Engineer: This site on a bacterial acetyltransferase mixes exposed hydrophobic side chains with charged ones, so a nanobody must cover the first without stranding the second. Here are the sequences, numbered sequentially along each chain rather than by an antibody scheme.

Target: MNEVRDNRAEQEFTLEVDGERAVAAYQLYGDEIVFTHTVVPPAIEGRGVGSRLIRVALDSARDRGLKVLPQCPFVADFIRKHPGYRDLVG

Starting nanobody: QVQLVESGGGLVQAGGSLRLSCVVSGSIDSKYIMGWYRQAPGKQRELVAAIYSSGRTFYVDSVKGRFTISKDNAKKTVYLQMNSLKPEDTADYFCNLFTLSPSLPDVWGQGTQVTVSS

Predicted starting complex, target first:
């Protein structure tokens, strides 16, 4: 079982599944984290990979006291559907 | 539905100022984020500044101290005051509306061009 990793030098969260790599890219500006785009390779779509990735990324933002700007549509939609993360937006 | 219309772009000399306006038509949620983004030719669209429905503002480092985002609730308008403009600020500027409502899509304007000559 692979873990979601925060690759801070590259400013991206990653999760590897079956040799494929899902990515949630971000930019940090002080206490604000901006999620810019999310990529889940077609080979691993429909398996909850994107949701696992974003859940860990948002939990990390909460633990670090960051506010989230969900520029990425995937992250935005995830927050809309999961009310427990809505407090992170502004 | 909701539409965003930008205006105020144009050609200006370096060191000059412009004010962009984004007029919102339609009904929006009481909780939202409005943002200004920009896109230079051949580059990805990037965040410039954002204003929350609460009034909280956010700026990327490259524009802090030079740009001010504000809103006028009565006019349903968000502004970007751009001072001390530099050639690297040249781009198409887009207004964006994000809401937490699951039933409303994110909304983008058509953009307004800003060209800063040296």
């Amino acid at each position: 079982m692979n873990e979601v990793r925060d690759n801070r030098a590259e400013q991206e969260f990653t999760l590897e599944v079956d040799g494929e790599r899902a990515v949630a890219a971000y930019q940090l500006y002080g206490d604000e984290i901006v999620f810019t785009h999310t990529v889940v390779p077609p080979a691993i779509e429909g398996r909850g990979v994107g949701s696992r990735l974003i859940r860990v990324a948002l939990d990390s933002a909460r633990d670090r006291g960051l506010k989230v700007l969900p520029q990425c549509p995937f992250v935005a939609d995830f927050i809309r559907k999961h009310p427990g993360y809505r407090d992170l937006v502004g | 539905q909701v539409q965003l219309v930008e205006s105020g772009g144009g050609l200006v000399q370096a060191g000059g100022s412009l004010r962009l306006s984004c007029v919102v038509s339609g009904s929006i949620d009481s909780k939202y984020i409005m943002g200004w983004y920009r896109q230079a030719p051949g580059k990805q669209r990037e965040l410039v500044a954002a204003i929350y429905s609460s009034g909280r503002t956010f700026y990327v480092d490259s524009v802090k101290g030079r740009f001010t985002i504000s809103k006028d609730n009565a006019k349903k308008t968000v502004y970007l005051q751009m001072n001390s403009l530099k050639p690297e600020d040249t781009a198409d500027y887009f207004c964006n509306l994000f809401t937490l409502s699951p039933s409303l899509p994110d909304v983008w304007g058509q953009g307004t061009q800003v060209t800063v000559s040296s």

What kind of evidence do we have?

Analyst: Every structure and outcome here is computed, with effects judged at the modelled interface rather than measured. Each variant is compared with the best design so far.

Engineer: What does R56K/L100A do?

Analyst: Predicted affinity decreases, and the variant has no reliable bound pose. In the starting nanobody, Arg56 in CDR2 forms salt bridges with the target's Asp31 and Glu32, while Leu100 in CDR3 rests against its Arg86. Lysine offers fewer hydrogen bonds and alanine less surface, so either edit could be responsible.

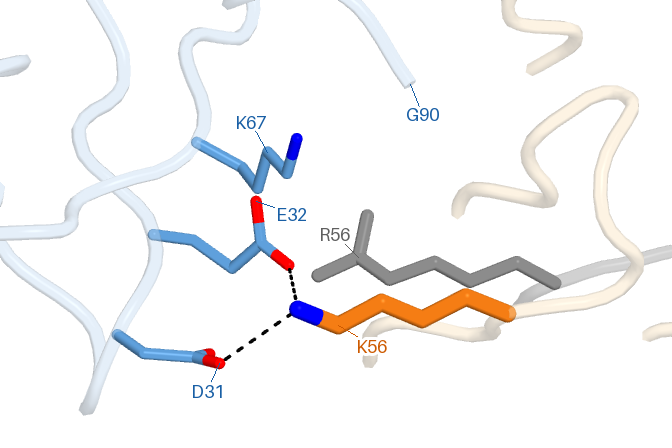
R56K near target Asp31, Glu32 and Lys67, with the old side chain gray, the new one orange and target residues blue. These views use one predicted model apiece and draw its polar contacts as dashes; only those that persist from model to model count as bonds in the text.

Engineer: And P102D/L104A, both in CDR3?

Analyst: The score is essentially unchanged, so neither is kept. Both positions only graze the target's Arg80, before and after. Aspartate could pair with that arginine, but no salt bridge appears.

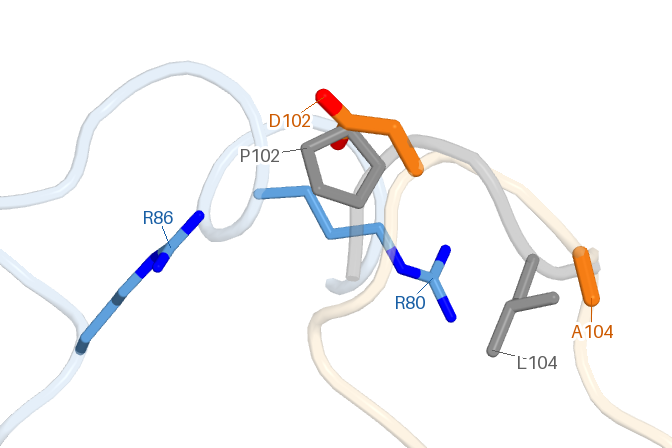
P102D/L104A with target Arg80 and Arg86.

Engineer: What about F58Y in CDR2?

Analyst: It is inferior by the score, and its placement becomes uncertain. Phe58 lies against the target's Tyr29, Glu32, Val34 and Leu69. Tyrosine adds only a hydroxyl, which suggests little tolerance for extra length or polarity there.

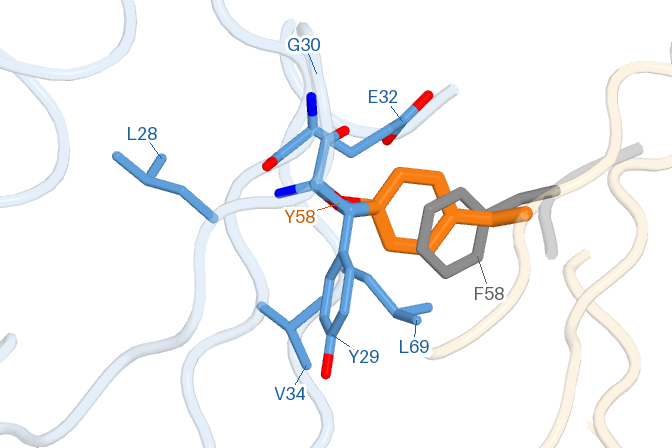
F58Y with target Tyr29, Glu32, Val34 and Leu69.

Engineer: How does F98M/T99L in CDR3 fare?

Analyst: Predicted affinity holds level, and the starting design stays. Met98 retains phenylalanine's contacts with target Pro70 and Ala76 but loses Arg80. Leu99 keeps threonine's hydrogen bond to Arg80, which comes from the backbone and so needs no particular side chain.

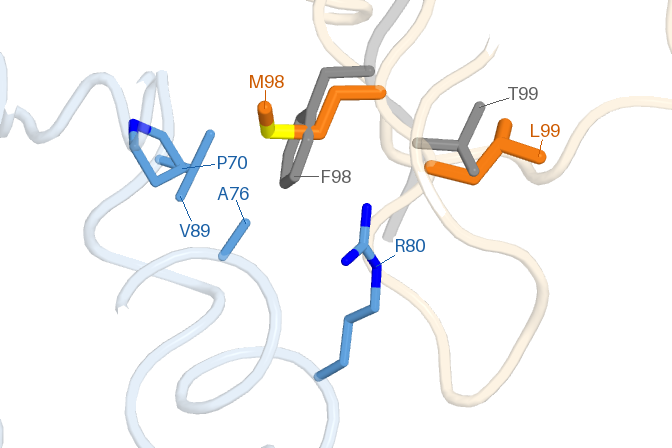
F98M/T99L with target Pro70, Ala76 and Arg80.

Engineer: What happens with K31I/F98I?

Analyst: The modelled interface improves, making this the best design so far. Position 31 in CDR1 has no persistent contact either way, and Ile98 only brushes the target's Pro70 and Ala76, where phenylalanine packed. However, the binder's Ile33 now reaches Pro70, and its Leu100 reaches Ile79. Removing the ring may let its neighbours settle, though this pair cannot separate the edits.

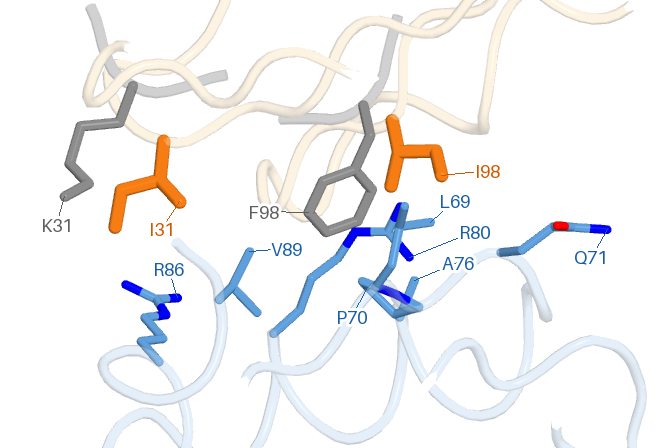
K31I/F98I with target Pro70, Ala76, Ile79's neighbour Arg80, and Val89.

Engineer: What about F58V?

Analyst: This edit is expected to enhance affinity and is carried forward. Valine touches the target's Tyr29 and Glu32 just as phenylalanine does. The binder's Tyr52 gains a hydrogen bond to the backbone of target Val68, while Ile33 loses Pro70. A compact side chain may let CDR2 sit more comfortably against these strands.

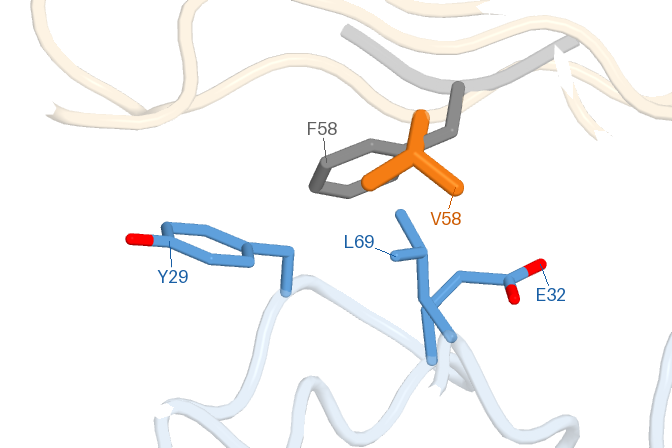
F58V with target Tyr29, Glu32 and Leu69.

Engineer: And Y52V/P102L?

Analyst: Predicted affinity increases, and both edits stay. In CDR2, Val52 gives up tyrosine's hydrogen bonds to target Glu32 and Val68 but still touches Val89. Leu102 lies against the target's Arg80, where proline had no lasting contact. The binder's Ile31, Ile33 and Ala50 also pick up Gly90, Pro70 and Leu69, respectively. New packing plausibly outweighs the lost bonds, although the credit cannot be divided here.

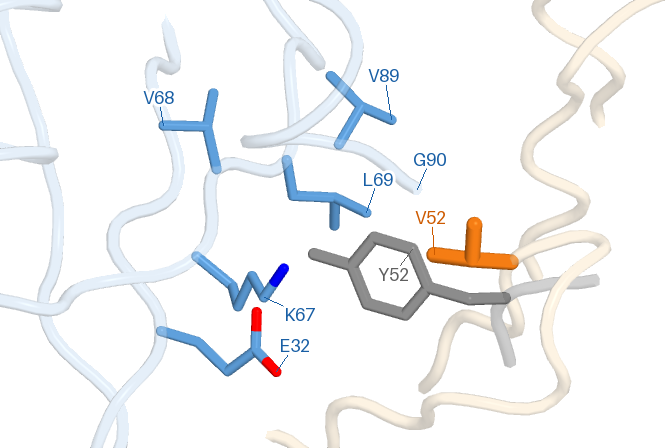
Y52V with target Glu32, Val68, Val89 and Gly90.

Engineer: What does T99V do?

Analyst: It makes little difference to the score and is not adopted. Replacing the hydroxyl with a methyl preserves the backbone hydrogen bond to target Arg80, again suggesting that the main chain does the work.

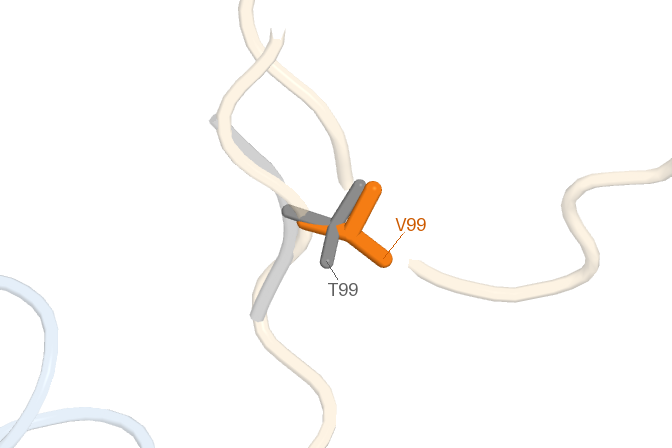
T99V, with no target residue close enough to be drawn.

Engineer: What about I98F?

Analyst: The modelled interface deteriorates, so isoleucine stays. Phenylalanine packs against the target's Pro70, Ala76 and Arg80, which isoleucine only skims. The added contact does not explain the decline, but this isolated edit shows that the predictions prefer isoleucine here.

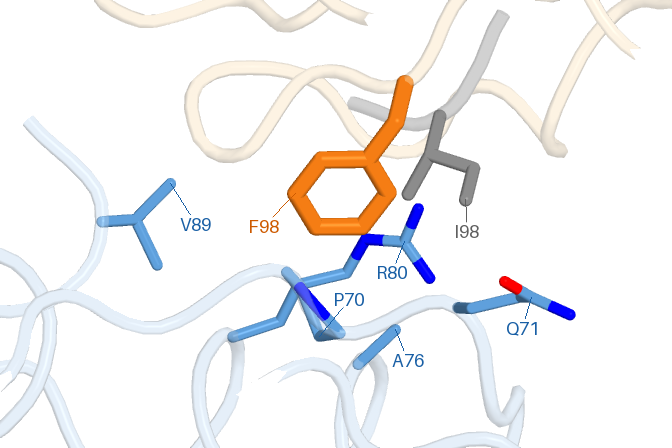
I98F with target Pro70, Gln71, Ala76 and Arg80.

Engineer: How about Y59R in CDR2?

Analyst: Predicted affinity is about the same, and tyrosine is retained. Either side chain only just reaches the target's Tyr29, and the new charge finds no partner.

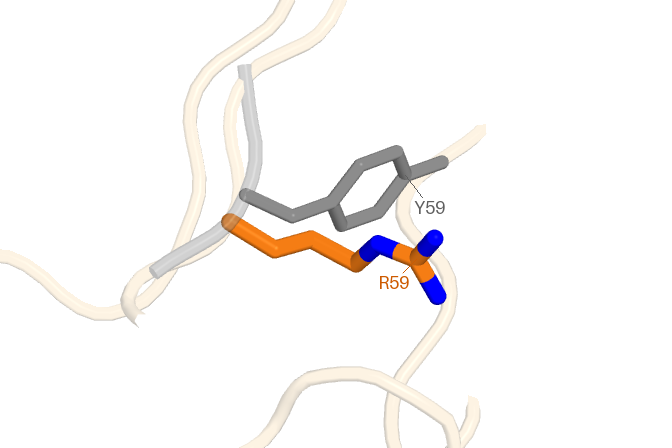
Y59R, with no target residue near enough to show.

Engineer: And V58L/L104I?

Analyst: The variant is comparable by the score, so it is set aside. Leu58 keeps the target's Tyr29 and Glu32 but loses Leu69, and Ile104 gives up a faint touch on Arg80. A slightly larger aliphatic residue seems tolerable at 58.

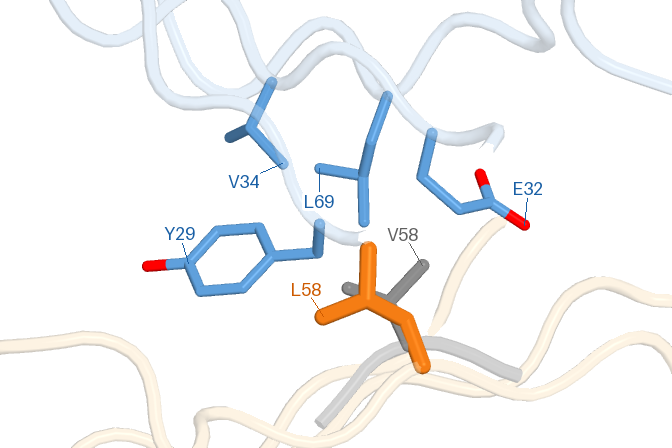
V58L with target Tyr29, Glu32, Val34 and Leu69.

Engineer: What does L104T change?

Analyst: The modelled interface is neither better nor worse, and leucine remains. Both residues make only glancing contact with target Arg80, so polarity probably matters little at this edge.

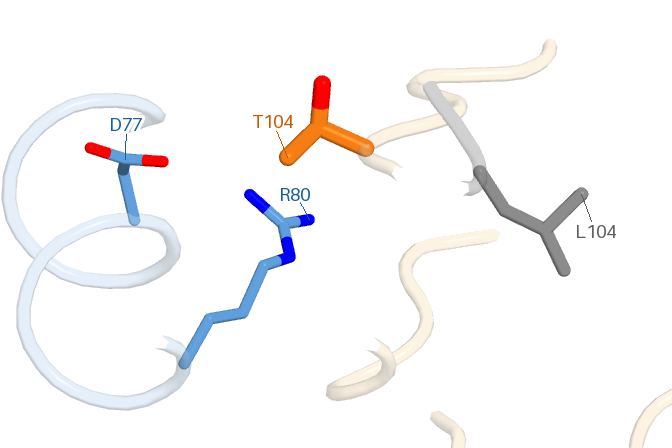
L104T with target Asp77 and Arg80.

Engineer: What happens with L100Q/L102A?

Analyst: Predicted affinity decreases sharply, and no dependable pose emerges. In the best design so far, Leu100 nestles among the target's Ile79, Arg80, Arg86 and Val89, while Leu102 covers Arg80. Arginine's hydrocarbon stem can serve as a nonpolar surface. A polar amide at 100 and a mere methyl at 102 probably undo this packing, in unknown shares.

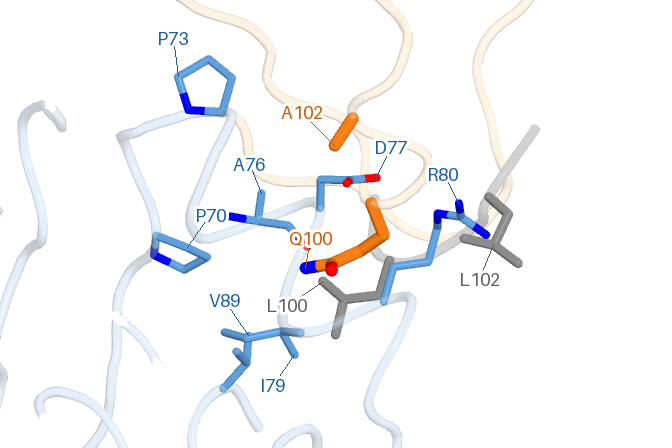
L100Q/L102A with target Ile79, Arg80 and Val89.

Engineer: What about M34I in CDR1?

Analyst: It is superior by the score and becomes the best design so far. Neither residue has a steady target contact, and the binder's Val58 even loses Leu69, so contacts do not explain the gain. This position usually faces the nanobody core, where isoleucine might steady the loop.

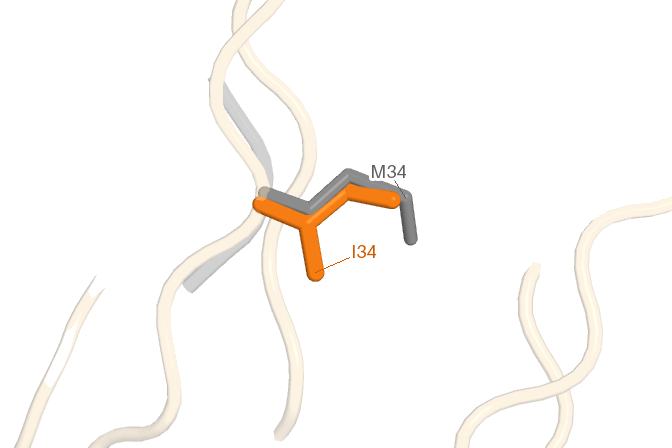
M34I, with no target residue close enough to appear.

Engineer: And Y59F/L102G?

Analyst: The pair is expected to reduce affinity and is dropped. Position 59 still grazes target Tyr29, but Gly102 surrenders leucine's packing on Arg80, and the binder's Leu100 loses Arg86. Glycine, flexible and without a side chain, is the likelier cause.

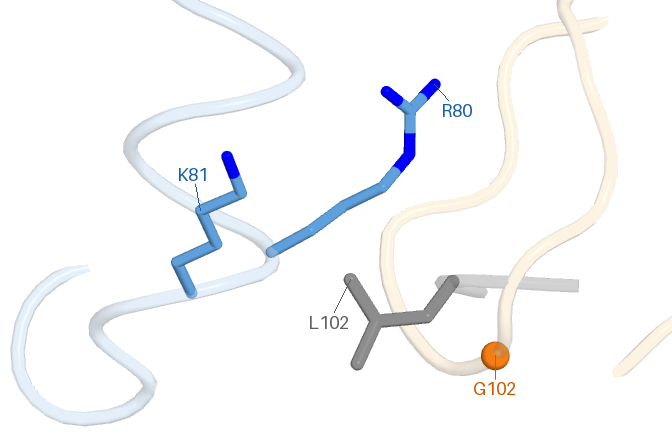
L102G with target Arg80 and Lys81.

Engineer: What does L102N do?

Analyst: Predicted affinity decreases, so leucine stays. Asn102 makes a backbone hydrogen bond to target Arg80 in place of packing, while the binder's Ile31, Val58 and Leu100 lose Gly90, Tyr29 and Arg86, respectively. This single edit suggests that nonpolar bulk serves better here than the added bond.

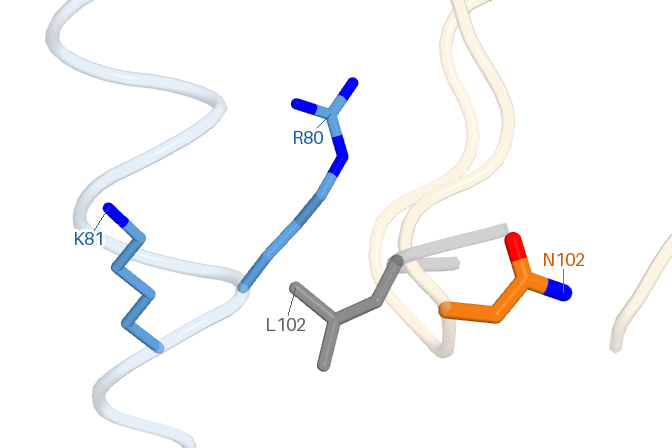
L102N with target Arg80 and Lys81.

Engineer: What about I98F with Ile34 in place?

Analyst: It is again inferior by the score and is not kept. The ring regains the target's Pro70, Ala76 and Arg80, but the binder's Ile33 loses Pro70, and Leu100 loses Ile79 and its backbone bond to Arg86. Phenylalanine may make its contacts at its neighbours' expense.

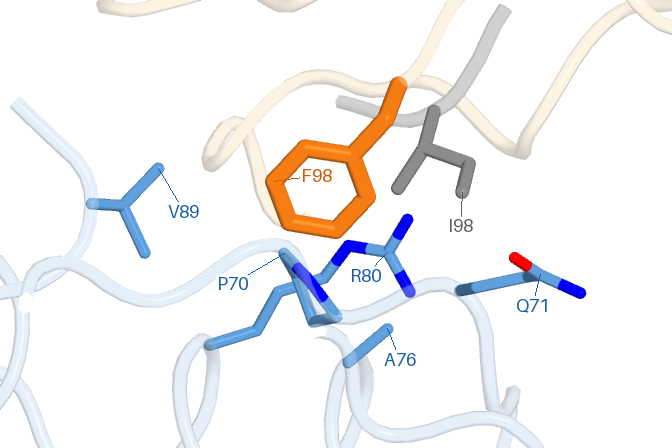
I98F with target Pro70, Ala76, Arg80 and Val89.

Engineer: How does I31W/V58A fare?

Analyst: The modelled interface deteriorates, and neither edit is taken. Where isoleucine touched target Gly90, Trp31 hydrogen-bonds to its backbone and lies against Arg86 and Val89. But Ala58 loses the target's Tyr29, and Leu100 again loses Ile79 and its bond to Arg86. Tryptophan may crowd CDR3, alanine may be too small, or both.

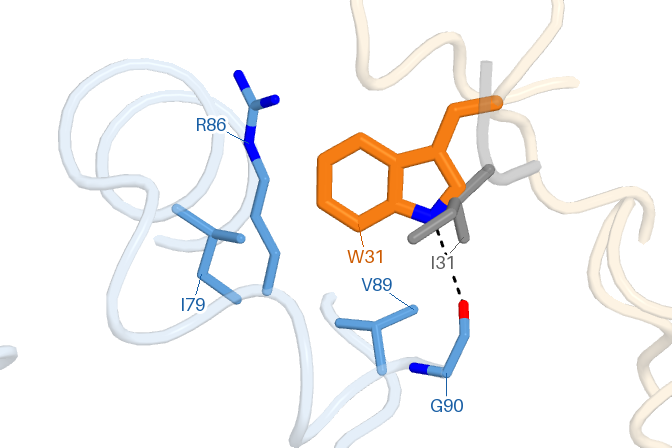
I31W with target Ile79, Arg86, Val89 and Gly90.

Engineer: Which design is best overall?

Analyst: The one carrying K31I/M34I/Y52V/F58V/F98I/P102L. Its predicted affinity is far above that of the start, and its interface is modelled with confidence.

Final nanobody: QVQLVESGGGLVQAGGSLRLSCVVSGSIDSIYIIGWYRQAPGKQRELVAAIVSSGRTVYVDSVKGRFTISKDNAKKTVYLQMNSLKPEDTADYFCNLITLSLSLPDVWGQGTQVTVSS

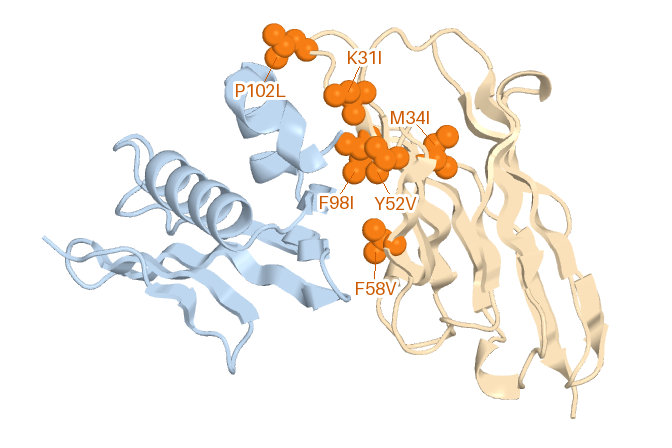
The whole final complex, with the target pale blue, the binder pale orange and side chains that differ from the start as orange spheres.

Engineer: So what does this target want from a binder?

Analyst: The predictions favor aliphatic packing framed by polar anchors. In CDR3, Leu100 sits against the target's Ile79, Arg86 and Val89, and Leu102 against Arg80. That arginine also takes a salt bridge from the binder's Asp106 and backbone hydrogen bonds from positions 99 and 101. In CDR1, Ile33 covers target Leu69, Pro70 and Val89. In CDR2, Arg56 pairs with target Glu32, and Val58 meets Tyr29.

They also favor isoleucine at binder positions 34 and 98, despite little or no direct contact, while 59, 99 and 104 tolerate the substitutions tried. They disfavor aromatic rings at 58 and 98, replacing Leu102 with a small or polar residue and, on evidence from paired edits only, shrinking Leu100 or making it polar.